# Antibody Fv mutations against a Polyporaceae GSKIP domain-containing protein

The surface covered by the starting antibody Fv ran across β-strands of the target, a GSKIP domain-containing protein from Polyporaceae, and onto nearby loops and helical residues. It mixed exposed hydrophobic side chains with acidic and basic ones.

Target: MSSPAYQQSEPSSFTREELERALIENSYGISSFELMSSSPLKATARVVLLEGEPIIISLTSRGPSEPPVDPDLDSETVFETLEQLLQTVSPQYESAKRNALLAKLEALASDST

Starting Fv: VH: EVQLQQSGAELVKAGASVKLSCPASGLKHNYYSMHWVKQRPEQGLEWIGRIKMSNGETKFDPKFQGKATITADTSSNTAYLQLSSLTSEDTAVYYCARDTNGQLMYWGQGTTLTVSS VL: DIQMTQSSSSFSVSLGDRVTITCKATEDIDGDLAWYQQKPGSAPRLLISGADFLETGVPSRFSGSGSGKDYTLSITSLQTEDVATYYCQQHKSELLTFGGGTKLEIK

The predicted pose of the binder on its target:
């Protein structure tokens, strides 16, 4: 007796890819991150802030046809963006963001000469 | 380098009240909850409740409604647990713990409360 | 509210054993589960976040798994420092609850 083969299931979701992209785009403003297990509607990551503090953040979607709600540090505090969360909980984040912007502007100015 | 330095042991008579403190150091923000956890001698962990340090909102296990009050002084990053109408069932170690997304990442050393008759 | 059950209150173990501790929730908790280790006289220590993520400084012989209502903590090649009590805790609900604990004792 044999069972039919199961179709491939995807353990990661669109929401996981969105969280990863946001963390990569903010890599100048964090020490490190590691994605955790996720579901189609929720992605979670462990993030080490520039201050050395580890936090766990999540990005959730209210349903497959709705955009994900923004990252949340505890179950009842939701920020509009990952950048807003980092600005709020990481004093060094603003300085790192400013320095990354200045470096980009200096690179553009050098190219125009 | 988050540290939760709980107040020292307490010996209190039955019927009285007590207020335990949990000052936190090494924190750069207040977007977290401080939780209180009870452990009776040779028993398991019981969640009492938590306070959101950012806005003062509290949540309690129904078992502790009317027994426990949780408050905070956000300027000093200190949470408090007040227990009223003490009985021998309140003899326990009380831990404070700081969460990240509902997971209790940093724990105090515990405060031993002994309720005498 | 969501209740957590650890079916064994204690295990008698030998050094080098593989130990599996189980935890069952009354509702689907979608991996919102933490494991804690507590040694006598000490505060609990967070070992595993999100059912399966090993926290910093926790030895790799520890692992977590599970989904839905059913979760496990495994210890391979048990060491003397692993003799402790282990608690699961759900955070799916705002009303956090712990399992009753599982104590490891040396044979």
């Amino acid at each position: 007796m044999s069972s039919p083969a199961y179709q491939q299931s995807e353990p990661s979701s669109f929401t996981r890819e969105e969280l990863e992209r946001a963390l990569i785009e903010n890599s100048y403003g964090i020490s490190s991150f590691e994605l955790m297990s996720s579901s189609p509607l929720k992605a979670t990551a462990r993030v080490v802030l520039l201050e050395g503090e580890p936090i766990i953040i999540s990005l959730t979607s209210r349903g497959p046809s709705e955009p994900p709600v923004d990252p949340d540090l505890d179950s009842e505090t939701v920020f509009e963006t990952l950048e807003q969360l980092l600005q709020t909980v990481s004093p060094q984040y603003e300085s790192a963001k400013r320095n990354a912007l200045l470096a980009k502007l200096e690179a553009l100015a050098s190219d125009s000469t | 380098e988050v540290q939760l330095q709980q107040s020292g042991a307490e010996l209190v008579k039955a019927g009285a009240s007590v207020k335990l403190s949990c000052p936190a150091s090494g924190l750069k923000h207040n977007y977290y909850s401080m939780h209180w956890v009870k452990q009776r001698p040779e028993q398991g962990l019981e969640w009492i409740g938590r306070i959101k340090m950012s806005n003062g909102e509290t949540k309690f296990d129904p078992k502790f409604q009317g027994k426990a009050t949780i408050t905070a002084d956000t300027s000093s990053n200190t949470a408090y647990l007040q227990l009223s109408s003490l009985t021998s069932e309140d003899t326990a170690v009380y831990y404070c713990a700081r969460d990240t997304n509902g997971q209790l990442m940093y724990w105090g050393q515990g405060t031993t409360l002994t309720v005498s008759s | 509210d969501i209740q957590m059950t650890q079916s064994s209150s204690s295990f008698s173990v030998s050094l080098g054993d593989r130990v599996t501790i189980t935890c069952k929730a009354t509702e689907d908790i979608d991996g919102d589960l933490a494991w804690y280790q507590q040694k006598p006289g000490s505060a609990p220590r967070l070992l595993i976040s999100g059912a399966d993520f090993l926290e910093t400084g926790v030895p790799s012989r520890f692992s977590g798994s599970g989904s839905g209502k059913d979760y496990t903590l495994s210890i391979t090649s048990l060491q003397t420092e692993d003799v402790a009590t282990y608690y699961c805790q759900q955070h799916k609900s705002e009303l956090l609850t712990f399992g009753g604990g599982t104590k490891l004792e040396i044979k």

All structures and outcomes here were predicted by models, and none was checked by experiment. Residues prefixed H: or L: belong to the binder's heavy or light chain, and unprefixed residues to the target. Numbering is sequential along each chain and follows no antibody scheme. Each candidate was built on, and compared with, the best design so far, called the baseline.

## H:His29→Phe and H:Asn101→His

Carrying H:His29→Phe and H:Asn101→His, the binder was predicted to bind far worse than the starting baseline. In CDR-H1, H:His29 had hydrogen-bonded to Glu53, which a phenylalanine side chain cannot do. In CDR-H3, H:Asn101 had bonded to the backbones of Ile56 and Leu73. The candidate could not be placed reliably, so its contacts were unknown.

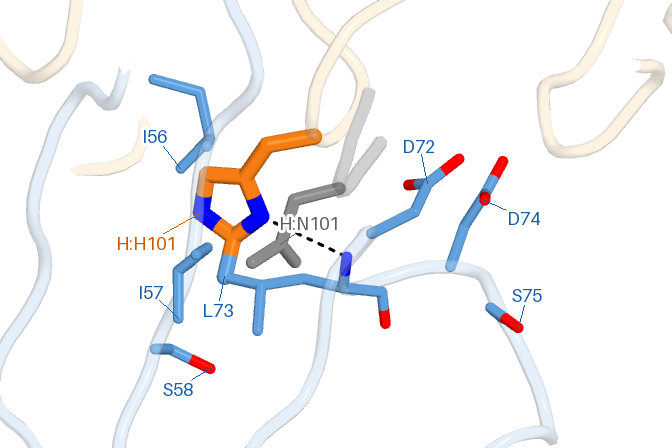
H:Asn101→His near Ile56 and Leu73, with the old side chain in gray, the new one in orange and target residues in blue. Throughout, dashed lines are the polar contacts of just the one model drawn; some don't hold up in repeat predictions, and the text doesn't count them.

## H:Glu57→Pro and H:Asn101→Ser

With H:Glu57→Pro and H:Asn101→Ser, the modelled binder held the target more firmly. Proline made no lasting contact but removed a CDR-H2 negative charge beside Glu76, plausibly easing repulsion. The small serine kept the bond to the Ile56 backbone and exchanged the Leu73 contacts for packing and hydrogen bonding with Glu66. The binder shifted, H:Lys59 formed a salt bridge with Asp70, and H:His29 moved from Val89 to Glu51 and Pro91. Either mutation may have driven the gain, and both entered the baseline.

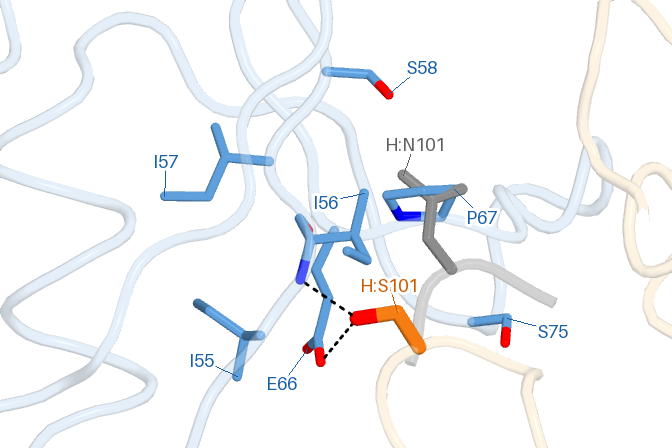
H:Asn101→Ser beside Ile56, Glu66 and Pro67.

## H:Tyr31→Asn, L:Ser49→Arg and L:Lys92→Asp

Introduced together, H:Tyr31→Asn, L:Ser49→Arg and L:Lys92→Asp severely compromised predicted affinity. The H:Tyr31 ring had rested on helical Thr88 and Val89, which a small amide would probably cover poorly. Framework residue L:Ser49 had only grazed Met36, as L:Lys92 in CDR-L3 had Pro68. No dependable complex emerged to separate the effects.

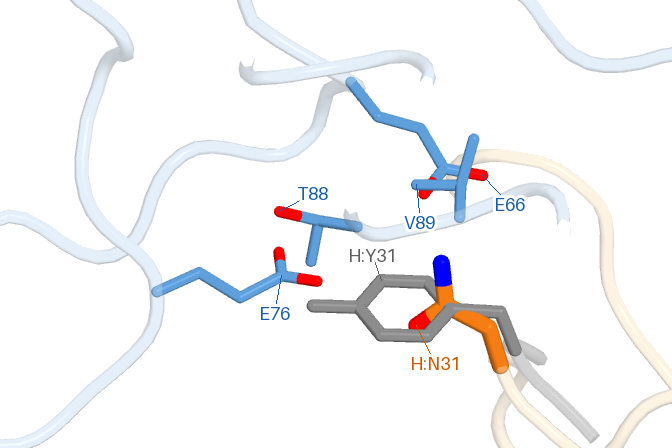
H:Tyr31→Asn near Thr88 and Val89, overlaid on the baseline pose.

## H:Arg98→Glu and L:Asp52→Glu

Following H:Arg98→Glu and L:Asp52→Glu, predicted binding was sharply reduced. H:Arg98 in CDR-H3 had formed a salt bridge with Glu53, so the reversal would bring like charges together. Lengthening L:Asp52 in CDR-L2 might also have disturbed its hydrogen bond to Ser37. The candidate's placement was too uncertain to confirm either idea.

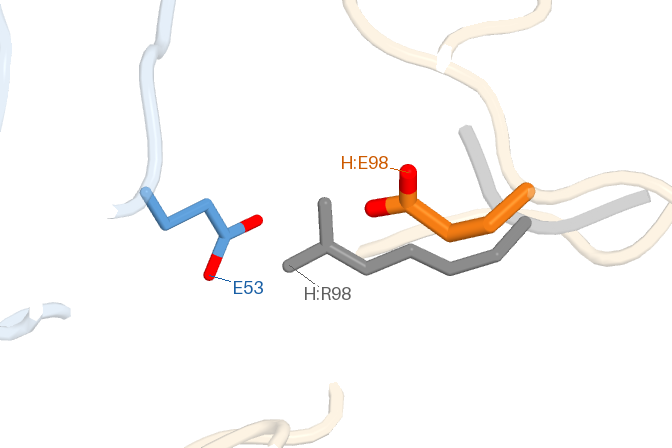
H:Arg98→Glu with the target's Glu53.

## H:Thr100→Asp and H:Gly102→Arg

For H:Thr100→Asp and H:Gly102→Arg, both in CDR-H3, computed binding got much worse. Threonine had packed against Pro54 and Ile55, whereas aspartate lay on Ile55 and Ile56 and bonded to the latter's backbone. Glycine had skimmed Pro67 and Pro68, and arginine found no stable partner. The binder moved, losing the H:Lys59 salt bridge. A charge against hydrophobic strand residues, or bulk in place of glycine, may have been responsible.

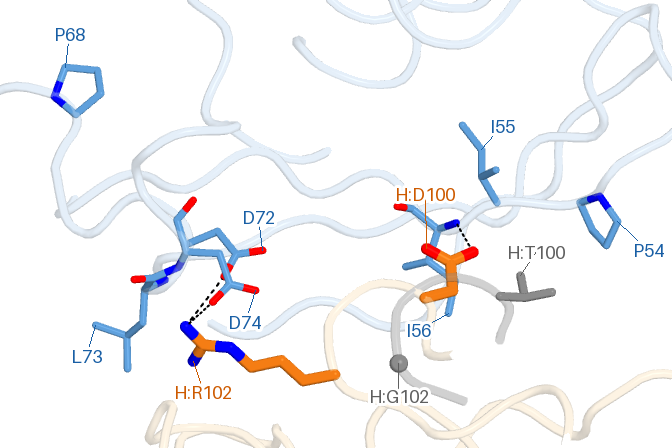
H:Thr100→Asp and H:Gly102→Arg near Pro54, Ile55, Ile56 and Pro68.

## H:His29→Tyr and H:Ser101→Met

The binder was changed by H:His29→Tyr and H:Ser101→Met, and a major impairment of binding was predicted. Histidine had nestled against Glu51, Glu53 and Pro91, where a larger ring might not fit. Methionine lacked the hydroxyl that suited the Ile56 backbone and Glu66. Both explanations remained tentative, as the model settled on no trustworthy arrangement.

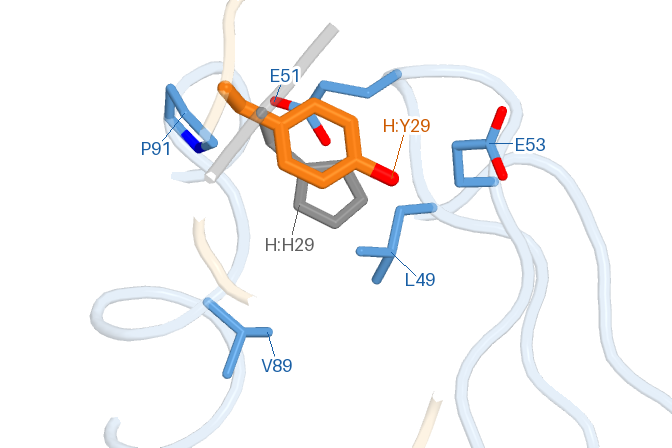
H:His29→Tyr near Glu51, Glu53 and Pro91, overlaid on the baseline pose.

## L:Asp32→Ser

Carrying L:Asp32→Ser alone, the binder was expected to bind far worse than the baseline. This CDR-L1 aspartate had formed a salt bridge with Lys42, and the neutral serine made no lasting contact. The binder shifted, and even the heavy chain lost packing on Glu51 and Pro91. The charge pair therefore appeared to anchor the whole interface.

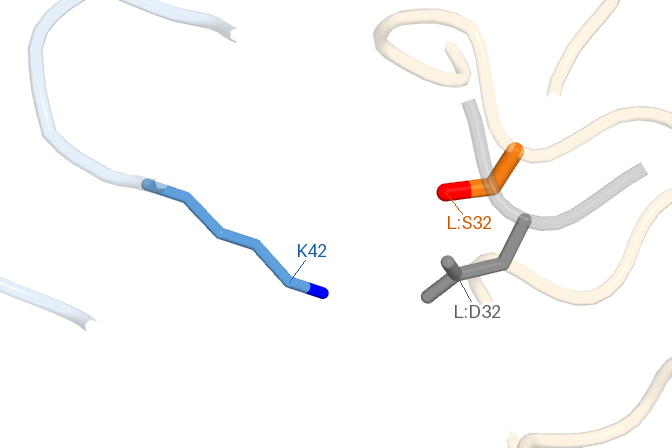
L:Asp32→Ser with the target's Lys42.

## H:Tyr31→Met and H:Ser101→Leu

With H:Tyr31→Met and H:Ser101→Leu, the binder was predicted to hold the target much less firmly. Methionine retained the packing on Thr88 and Val89 and added Phe79. Leucine still touched Ile56 but lost the hydrogen bonds to its backbone and to Glu66. The pose changed, and H:Lys59 left Asp70. The missing polar contacts offered a likely, though unisolated, cause.

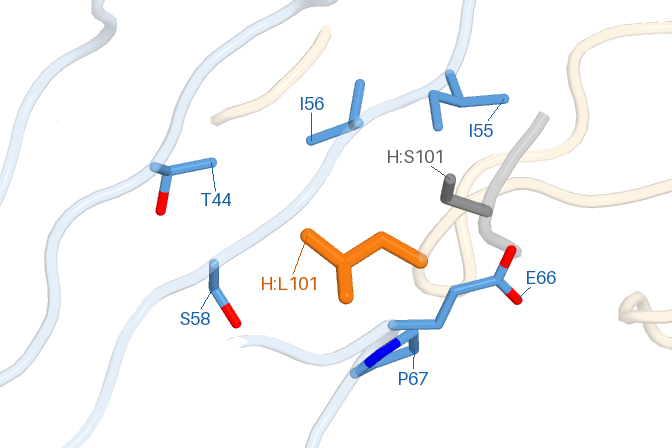
H:Ser101→Leu beside Ile56, Glu66 and Pro67.

## H:Tyr31→Phe and H:Arg98→Leu

Once introduced, H:Tyr31→Phe and H:Arg98→Leu gave a greatly weakened computed affinity. Phenylalanine kept Val89 but traded Thr88 for Pro4 as the binder moved. Uncharged leucine could not replace the salt bridge to Glu53 and found no other steady contact. H:Lys52 gained a salt bridge with Asp74, while H:Lys59 lost its own with Asp70.

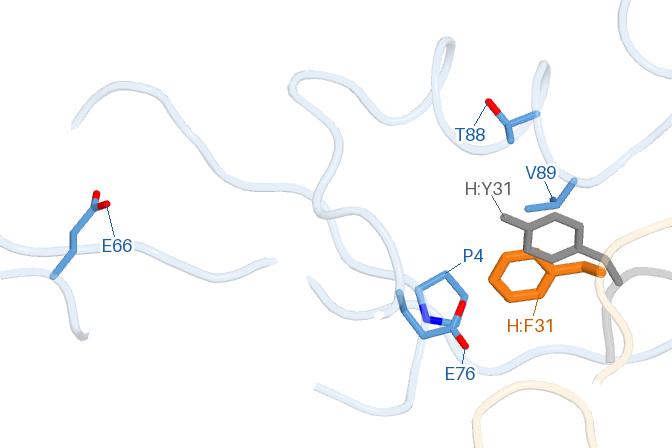
H:Tyr31→Phe near Pro4, Thr88 and Val89.

## H:Tyr106→Ser and L:Glu94→Asn

Following H:Tyr106→Ser and L:Glu94→Asn, modelled binding dropped steeply. H:Tyr106 in CDR-H3 had hydrogen-bonded to Glu53. L:Glu94 in CDR-L3 had packed on Pro68 and Asp70 and bonded to the Asp70 backbone, despite their like charges. Neither shorter replacement stayed in touch with the target, and the binder shifted. Any relief from repulsion was apparently outweighed.

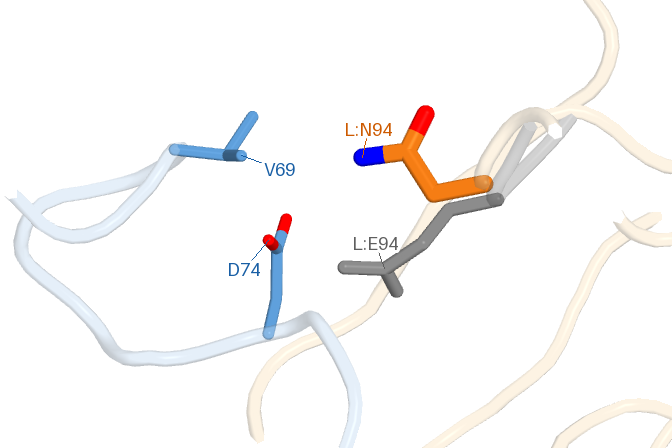
L:Glu94→Asn near Val69 and Asp74, with the baseline binder overlaid on the new pose.

## H:Tyr106→Phe, L:Ser49→Glu and L:Phe53→Leu

In the case of H:Tyr106→Phe, L:Ser49→Glu and L:Phe53→Leu, predicted binding became far worse. The mutations removed the hydroxyl available to Glu53, added a charge near Met36, and took away the CDR-L2 ring that had lain across Glu34, Met36 and Arg46. Any of these could have mattered, and the complex was too uncertain to say which.

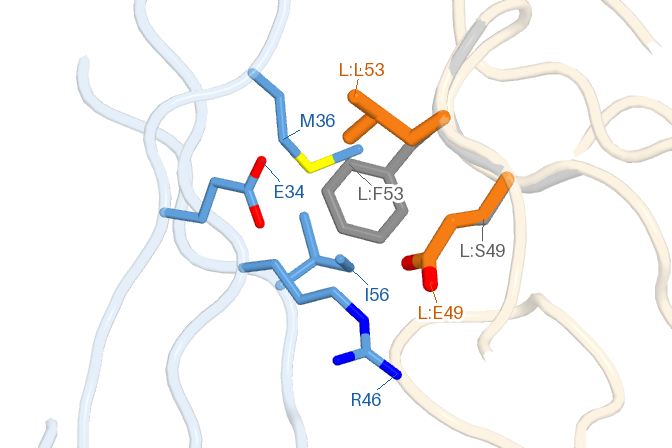
L:Phe53→Leu and L:Ser49→Glu near Glu34, Met36 and Arg46, overlaid on the baseline pose.

## L:Gly31→Tyr

The binder received L:Gly31→Tyr, and enhanced binding was predicted to follow. This CDR-L1 glycine had made no regular contact, whereas tyrosine packed on loop residues Ser37 and Ser38. Neighboring L:Asp30 also began to pack on Ser39 and bond to its backbone. The ring seemed to cover unused surface without displacing the binder, and the mutation joined the baseline.

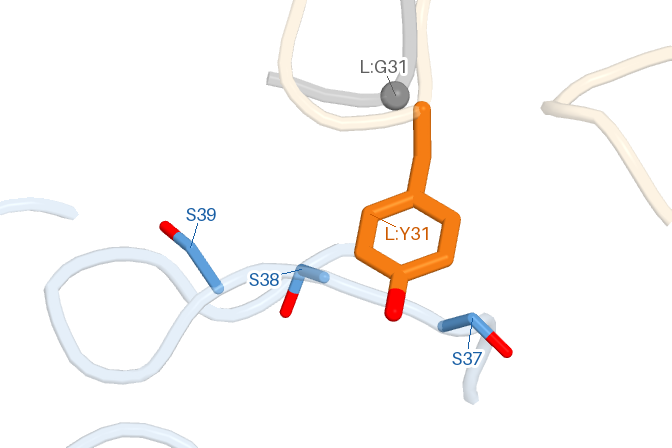
L:Gly31→Tyr beside Ser37, Ser38 and Ser39.

## H:Ser101→Leu and L:Phe53→Ile

Carrying H:Ser101→Leu and L:Phe53→Ile, the modelled binder bound much worse than the updated baseline. Leucine packed on Ile56 and Ile57 but again gave up serine's hydrogen bonds. Isoleucine kept Glu34 and Met36 but lost Arg46, against which a flat ring may sit better. The binder shifted, and L:Asp30 lost its bond to the Ser39 backbone.

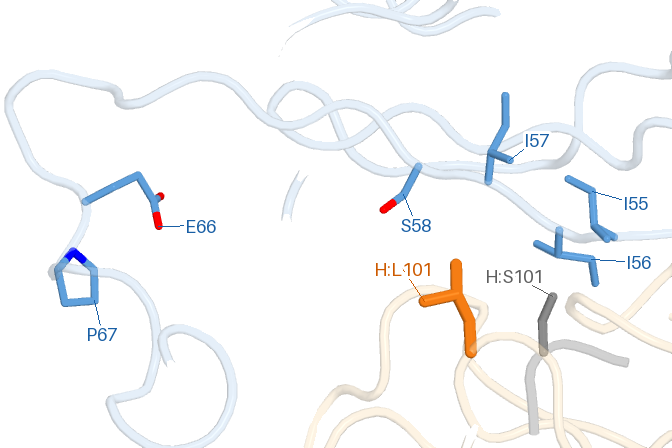
H:Ser101→Leu near Ile56, Ile57 and Glu66.

## L:Lys92→Glu

With L:Lys92→Glu, the binder was predicted to hold the target about as firmly as before. Lysine had only brushed Pro68, and glutamate brushed both Pro68 and Lys42 without forming a salt bridge. The position seemed too peripheral for this charge reversal to matter, and the baseline was kept.

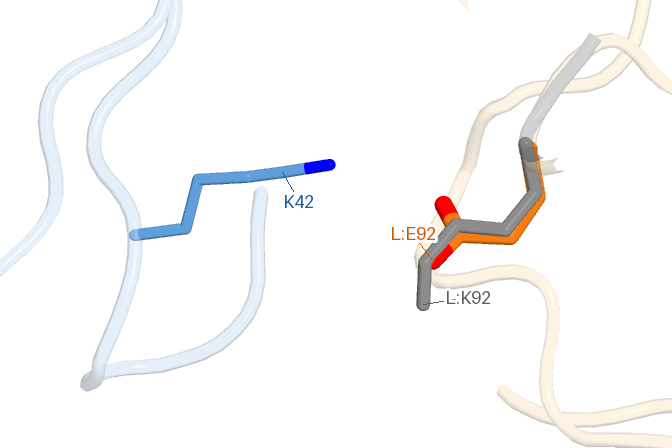
L:Lys92→Glu with the target's Lys42.

## H:Ser101→Val and L:Asp32→Tyr

Introduced into the binder, H:Ser101→Val and L:Asp32→Tyr badly compromised the expected affinity. Valine had no hydroxyl to offer Glu66 or the Ile56 backbone, and tyrosine had no charge to pair with Lys42. The result fitted the earlier behavior of both positions, although no reliable pose was available to inspect.

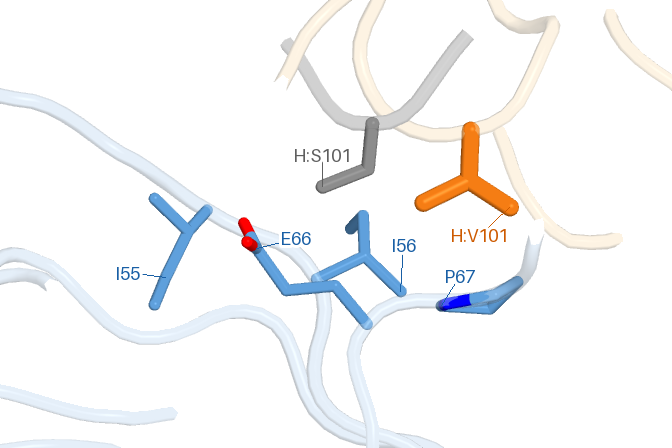
H:Ser101→Val near Ile56, Glu66 and Pro67.

## L:Gly50→Tyr, L:Phe53→Tyr and L:His91→Phe

Following L:Gly50→Tyr, L:Phe53→Tyr and L:His91→Phe, predicted binding was enhanced. In CDR-L2, glycine had scarcely reached Met36. L:Tyr50 packed on Met36, Thr44 and Ile56 and hydrogen-bonded to Lys42, Thr44 and the Ser37 backbone. L:Tyr53 gave up Glu34 but stayed on Met36 and Arg46, adding a hydrogen bond to the arginine. In CDR-L3, L:Phe91 packed on Pro67, where histidine had only grazed Pro68.

Meanwhile, L:Asp52 lost its bond to Ser37, and H:Thr100 exchanged its packing on Pro54 and Ile55 for a bond to the Pro54 backbone. Tyrosine's ring and hydroxyl plausibly suited this partly greasy, partly polar surface, but no single mutation could be credited. All three were retained.

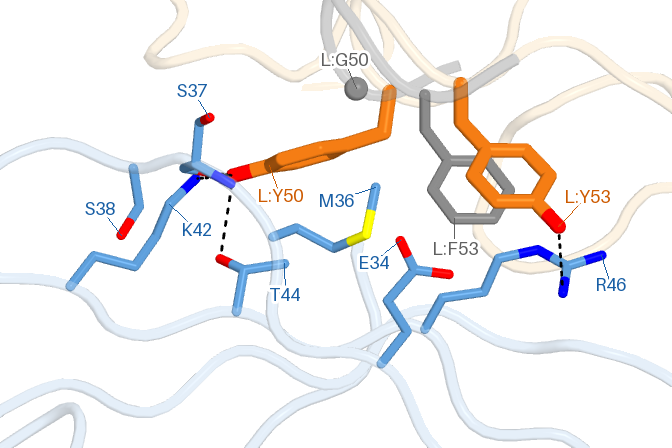
L:Gly50→Tyr and L:Phe53→Tyr against Met36, Ser37, Lys42, Thr44 and Arg46.

## The resulting design

The best design overall carried H:Glu57→Pro, H:Asn101→Ser, L:Gly31→Tyr, L:Gly50→Tyr, L:Phe53→Tyr and L:His91→Phe. It was predicted to bind far better than the starting Fv, and its interface was modelled with confidence.

Final Fv: VH: EVQLQQSGAELVKAGASVKLSCPASGLKHNYYSMHWVKQRPEQGLEWIGRIKMSNGPTKFDPKFQGKATITADTSSNTAYLQLSSLTSEDTAVYYCARDTSGQLMYWGQGTTLTVSS VL: DIQMTQSSSSFSVSLGDRVTITCKATEDIDYDLAWYQQKPGSAPRLLISYADYLETGVPSRFSGSGSGKDYTLSITSLQTEDVATYYCQQFKSELLTFGGGTKLEIK

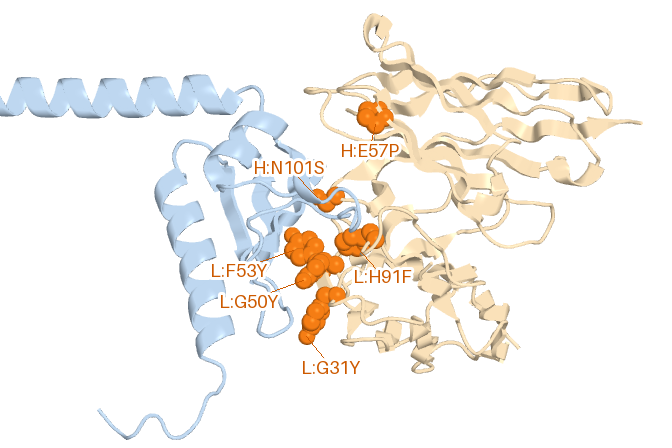
The whole final complex, with the target in pale blue, the binder in pale orange and the side chains that differ from the start as orange spheres.

## What this target wants from a binder

The predictions favored an acid at L:32 to pair with Lys42 and a tyrosine at L:31 to cover Ser37 and Ser38, each supported by a single mutation. Evidence from combined mutations favored tyrosines at L:50 and L:53 over the Met36, Thr44 and Arg46 patch, and phenylalanine at L:91 against Pro67.

On the heavy chain, the models favored a small hydrogen-bonding serine at H:101 for the Ile56 backbone and Glu66, arginine at H:98 for Glu53, and no acid at H:57. Histidine at H:29 and tyrosine at H:31 covered the region around Glu51, Val89 and Pro91, while lysine at H:59 paired with Asp70.

The predictions argued most directly against removing the L:32 charge. With less certainty, they disfavored larger hydrophobic residues at H:101, loss of the H:98 charge, aliphatic residues at L:53, added charges at H:100, H:102 or L:49, and shortening H:Tyr106 or L:Glu94. Reversing the charge at L:92 offered no predicted benefit.